A histidine on a helix, with a valine and two alanines close by, is the landmark of this site on a response regulator transcription factor from Sphingomonas. Every structure and outcome here is computed, and no affinity is measured.

Target: MGDRFHAGLVADSHPLYRRGLASMIVKCFGAIAIHETASFSDALTTVSRNPNIKIAAIDLGLPDLLVWGGLGALAERSSQLRIVAIAPVADCKTVVDAMRAGAASVVAKDVTSTEMEDAFRRVATGEAYVPLAMQESPIEILPGKLAKNNNPLTTRQYEVLKLLAAGRSNKQIASDLTISEGTVKVHIAAAFRILGVHNRVNAAAALHREMQHVFA

Starting binder: SLKELKNKILLEKAREIFYKLMQIYLKTGNQEAKDVAISFFELVYENPKDNEIIEEAISNAEEAIKALQ

The binder has three helices, and its second meets that histidine, the target's His187. All swaps are in the binder. Each mutant is built on and compared with the reference, the best design so far.

## Mutant 1

Gln23Asn and Lys27Glu change helix 1 residues without steady contacts, while Glu42Thr removes a salt bridge to target Arg100 and a hydrogen bond to target Gln157. The complex is predicted to form about as readily. Thr42 hydrogen-bonds to Arg100, suggesting the charge is dispensable.

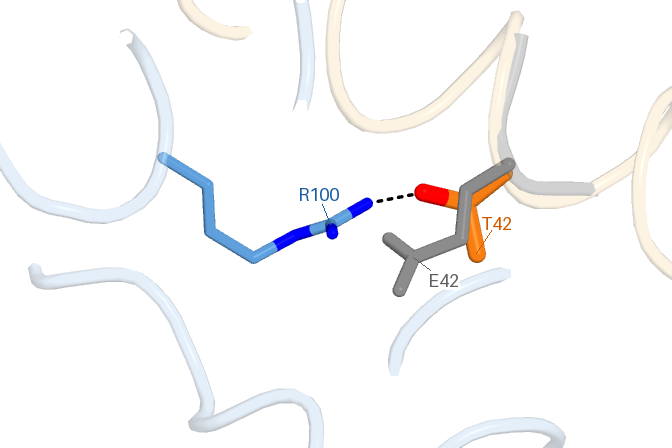
Glu42Thr beside target Arg100, with the old side chain gray, the new orange and target residues blue. Each close-up shows one of several predicted models, with close polar atoms joined by dashes; the text counts only contacts that most of the models share.

## Mutant 2

Tyr19Phe, Val36Ile and Glu63Phe alter residues that respectively graze target Leu132, rest on target Thr183 and hydrogen-bond to target Gly182's backbone. This variant is predicted to bind far more weakly. It has no reliable pose to explain why.

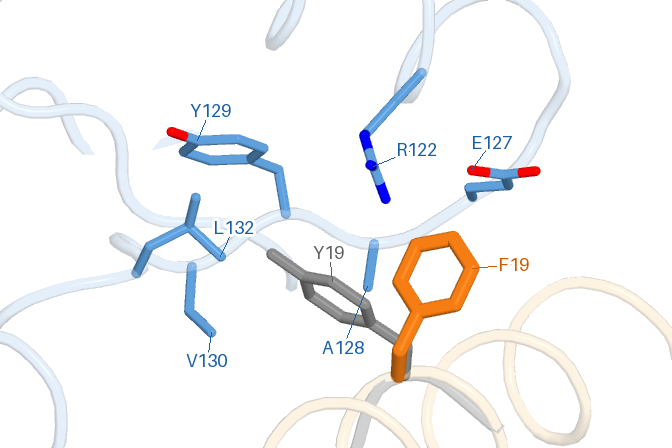
Tyr19Phe near target Val130 and Leu132.

## Mutant 3

Gln23Glu changes a noncontacting residue, Leu26Glu one against target Ala128, and Phe41Leu one against target Cys92 and Val96. The swaps spare predicted affinity. Glu26 pairs with target Arg82 and Leu41 finds target Val130, perhaps replacing the former contacts.

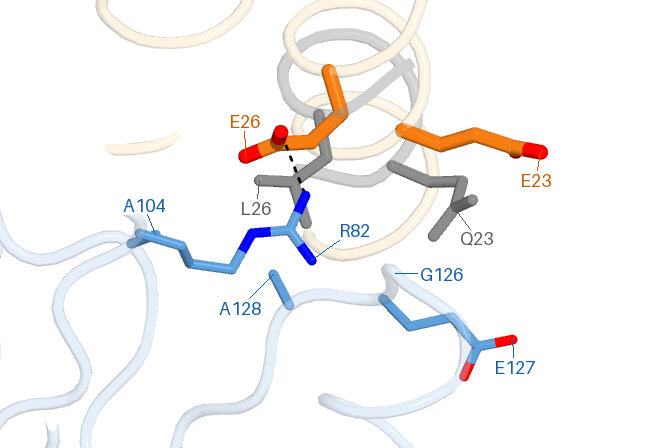
Leu26Glu and Gln23Glu near target Arg82 and Ala128.

## Mutant 4

Arg15Tyr replaces a residue with no steady partner, Phe41Trp enlarges the ring on target Cys92 and Val96, and Glu63Asp shortens the side chain on target Gly182. The complex is expected to form less readily. Tyr15 gains contacts and Trp41 keeps both partners, but the pose shifts and Asp63 loses the hydrogen bond, possibly for lack of reach.

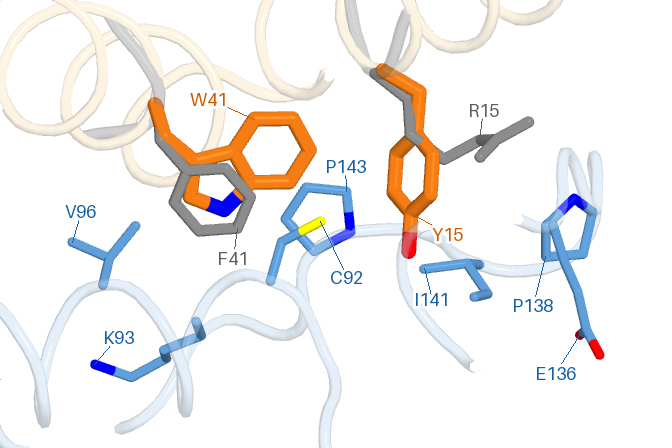
Phe41Trp and Arg15Tyr near target Cys92, Val96 and Pro138.

## Mutant 5

Ser39Pro removes hydrogen bonds to target Gln157 and His187, while Asn60Gln and Glu63Pro alter contacts with target Lys185 and Gly182. This is a far weaker predicted binder, with no dependable pose. Proline lacks a backbone amide hydrogen, so helices 2 and 3 may both be disrupted.

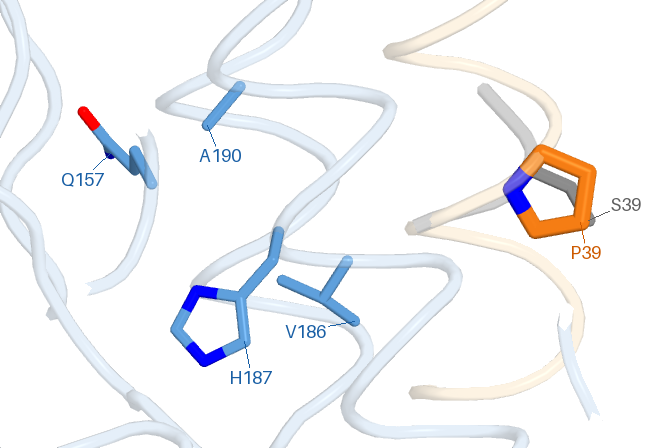
Ser39Pro beside target Gln157 and His187.

## Mutant 6

Arg15Leu and Tyr45Leu replace residues without steady contacts, and Asn47Glu changes a loop residue grazing target Arg193. The swaps severely compromise predicted affinity. No convincing pose emerges, and the sparse original contacts do not explain the loss.

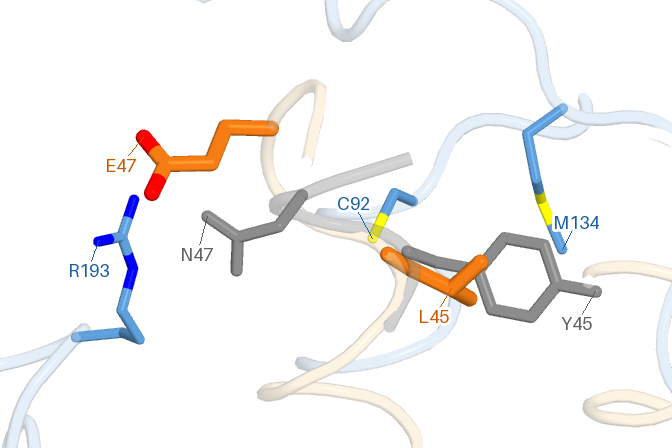
Tyr45Leu and Asn47Glu near target Cys92, Met134 and Arg193.

## Mutant 7

Glu42Lys reverses the charge paired with target Arg100, and Glu63Tyr puts a ring at the target Gly182 contact. The complex is predicted to form less readily. Lys42 touches target Val96 but sits near Arg100, where repulsion may help shift the pose. Tyr63 has no steady partner.

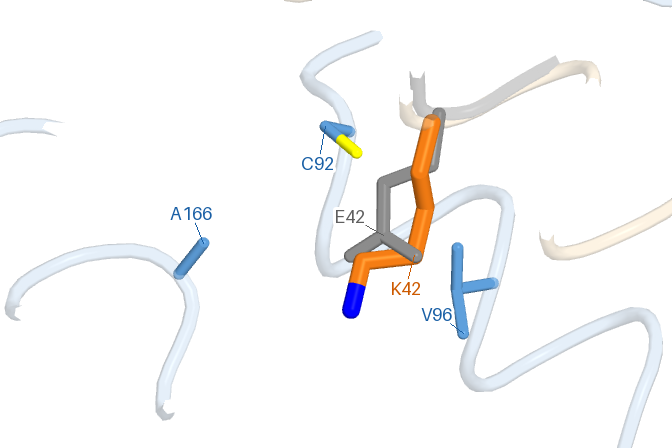
Glu42Lys near target Cys92 and Val96.

## Mutant 8

Phe18Leu shrinks a noncontacting helix 1 residue, Asn60Gln lengthens one on target Lys185, and Ala61Gly removes a methyl grazing target Val186. This variant is a weaker predicted binder, and its placement is uncertain. Smaller side chains and a flexible glycine might loosen the binder's fold.

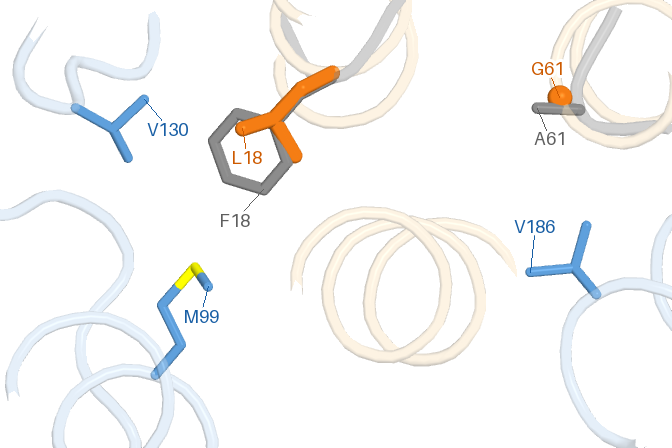
Phe18Leu and Ala61Gly near target Met99, Val130 and Val186.

## Mutant 9

Phe40Pro and Asn47Tyr replace residues that only brush target Val186 and Arg193, respectively. Predicted affinity falls sharply, and no trustworthy pose remains. Proline inside helix 2 is a plausible cause, though the tyrosine may contribute.

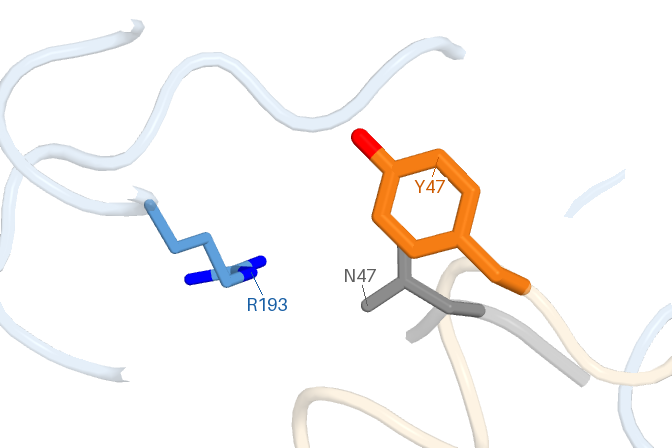
Asn47Tyr beside target Arg193.

## Mutant 10

Leu26Ala trims the helix 1 side chain resting on target Ala128. The complex is predicted to form far more readily, and this becomes the reference. Ala26 makes a backbone-to-backbone hydrogen bond with Ala128 and touches target Val130. The binder's Arg15 and Tyr19 gain target Gln135, and its Met22 gains target Met134. Losing bulk probably lets the whole helix settle closer.

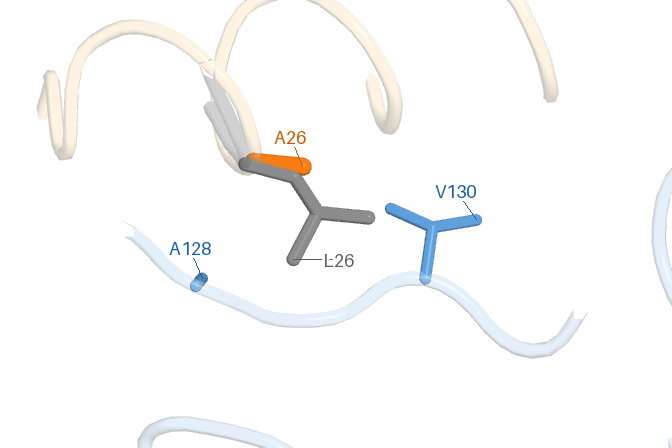
Leu26Ala beside target Ala128 and Val130.

## Mutant 11

Ala14Val enlarges a residue grazing target Ile139, Asp35Asn neutralizes one against target Arg156, and Glu42Val removes the bridge to target Arg100. This variant is predicted to bind far more weakly and lacks a reliable pose. Two helix-unfriendly valines or the lost attraction to Arg156 could be responsible.

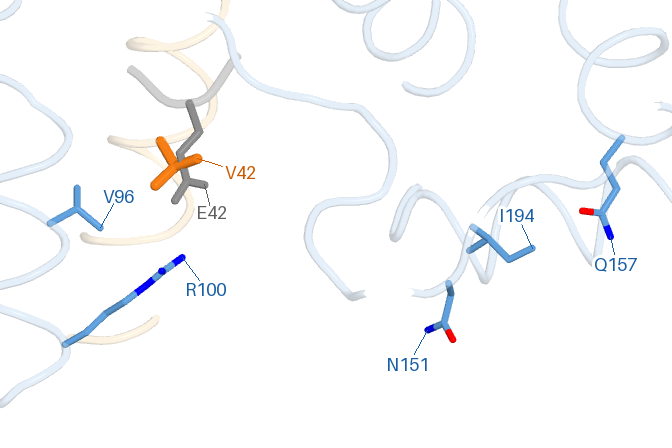
Glu42Val near target Val96, Arg100 and Gln157.

## Mutant 12

Val36Ser changes the contact with target Thr183, and Tyr45Gln removes a ring now lying against target Lys93, Ile139, Glu140 and Leu142. The swaps greatly compromise predicted affinity. The pose shifts, Ser36 loses contact, and Gln45 holds only Ile139. Lost nonpolar surface is a likely reason.

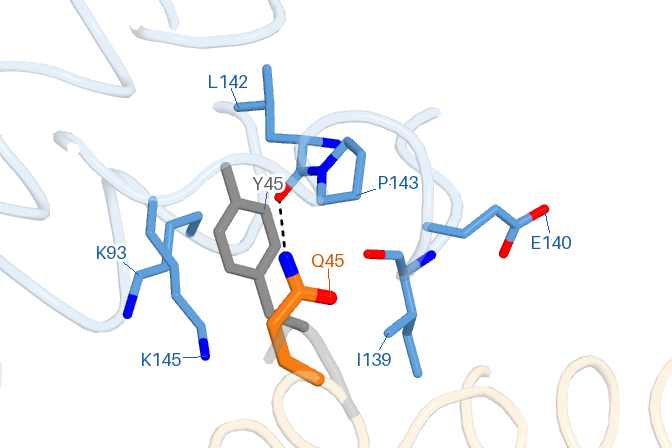
Tyr45Gln among target Lys93, Ile139 and Leu142.

## Mutant 13

Tyr45Trp enlarges that same ring, and Glu63Phe removes a hydrogen bond to target Gly182 and a salt bridge to target Lys185. The complex is expected to form about as readily. Trp45 meets target Ile139 and Ile141, while Phe63 covers target Ser180 through Gly182, so new packing may offset the losses.

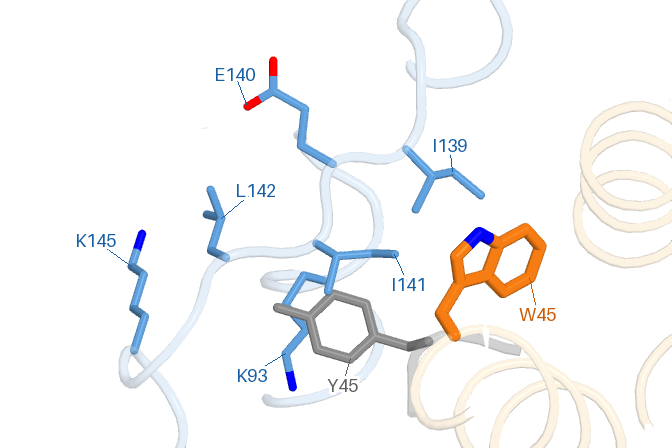
Tyr45Trp near target Ile139 and Ile141.

## Mutant 14

Val36Ile adds bulk against target Thr183, and Glu63Val removes the polar links to target Gly182 and Lys185. This is a weaker predicted binder. Neither new residue holds a contact, and the binder's Glu32 and Asp35 lose packing as the pose shifts. Both mutants carrying Ile36 fare poorly, hinting at limited room, though neither isolates it.

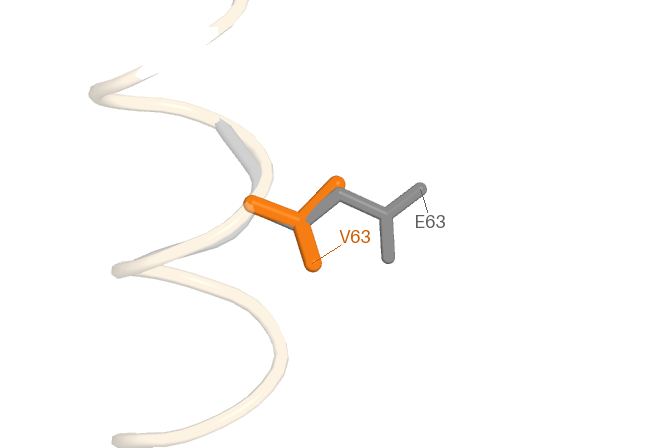
Glu63Val, with no target residue close enough to draw.

## Mutant 15

Met22Leu changes a residue against target Met99, Val130 and Met134, and Glu42Ala removes the bridge to target Arg100. The pair boosts predicted affinity and is carried forward. Leu22 keeps both methionines, Ala42 grazes target Leu146, and the binder's Phe41 and Tyr45 gain target Leu146 and Gly144, respectively. Helix 2 may fit more snugly, but neither swap can be credited alone.

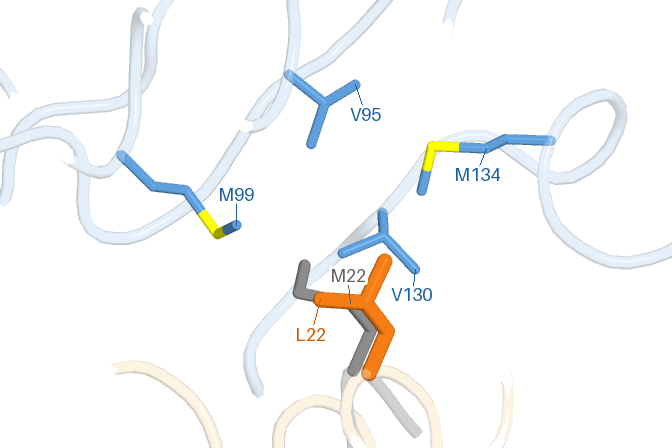
Met22Leu among target Met99, Val130 and Met134.

## Mutant 16

Phe41His changes the ring against target Cys92, Lys93, Val96 and Leu146. Ala61Val enlarges a residue grazing target Val186, and Glu63Arg reverses the charge paired with target Lys185. The complex is predicted to form less readily. Val61 rests on Val186, but His41 keeps only Val96 and Arg63 faces Lys185. Reduced packing and repulsion probably both contribute.

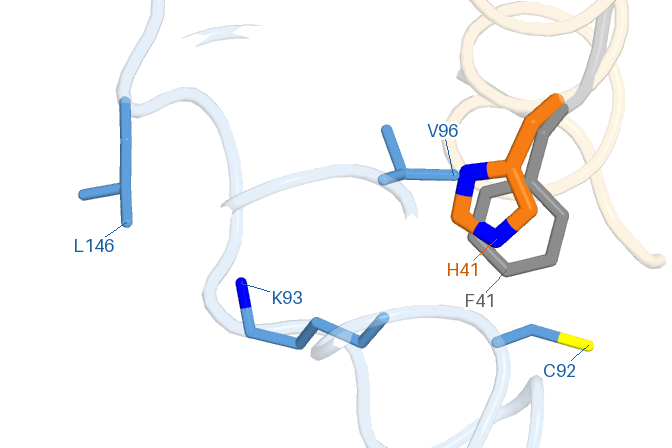
Phe41His near target Cys92, Lys93, Val96 and Leu146.

## Mutant 17

Ile17Val and Asn30Ser change residues without steady contacts, and Pro48Lys replaces a loop residue against target Pro143. This variant is a stronger predicted binder and becomes the reference. Lys48 hydrogen-bonds to target Leu142's backbone, while the binder's Glu32 trades target Arg156 and His187 for Ser180. These new bonds may help, although Val17 and Ser30 could act indirectly.

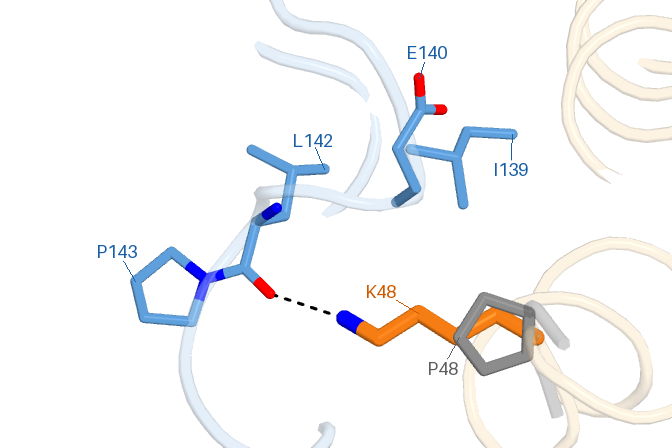
Pro48Lys beside target Leu142 and Pro143.

## Mutant 18

Glu32Asp shortens the side chain bonded to target Ser180 and Thr183, and Ser39Phe removes the hydroxyl bonded to target Gln157 and His187. The pair severely compromises predicted affinity. Asp32 turns to target Arg156 and His187, and Phe39 covers target Val186, Ala189 and Ala190. The binder's Asp35, Val36 and Leu43 lose contacts, suggesting the ring wedges helix 2 away.

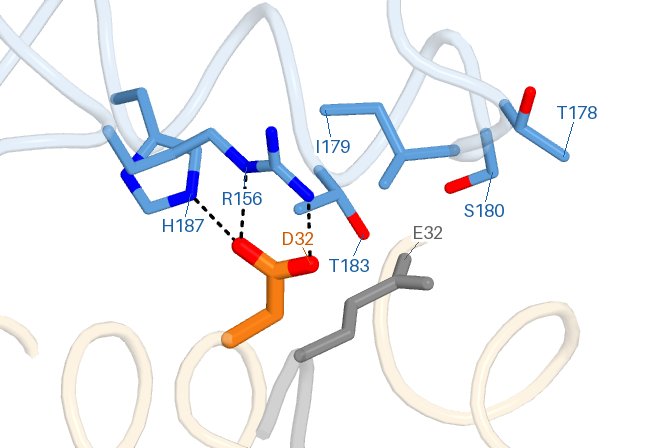
Glu32Asp near target Arg156, Ser180, Thr183 and His187.

## What this target wants

The best design is mutant 17, predicted to bind far better than the start. It carries Ile17Val, Met22Leu, Leu26Ala, Asn30Ser, Glu42Ala and Pro48Lys.

Final binder: SLKELKNKILLEKAREVFYKLLQIYAKTGSQEAKDVAISFFALVYENKKDNEIIEEAISNAEEAIKALQ

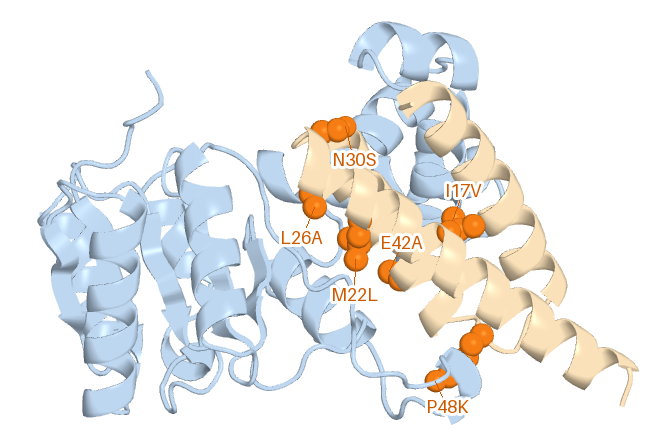
The final complex, with the target pale blue, the binder pale orange and changed side chains as orange spheres.

On helix 1, the predictions favor a small residue at position 26, beside target Ala128 and Val130; this is the only swap tested alone. Nonpolar Phe18 and Leu22 cover the neighboring patch around target Met134.

On helix 2, they favor Glu32 reaching target Ser180, Asp35 against target Arg156, compact Val36 on target Thr183, and small, polar Ser39 at target Gln157 and His187. Nonpolar Ile38, Phe41 and Leu43 supply packing, and position 45 suits an aromatic ring along the target loop around Leu142, which Lys48 also reaches. Position 42 needs no salt bridge. On helix 3, Glu63 pairs with target Lys185, though phenylalanine is tolerated alongside Trp45.

With the caution that these lessons come from combined swaps, the predictions disfavor proline within helices, bulk at position 39, resizing Val36, and positive charges facing target Arg100 or Lys185.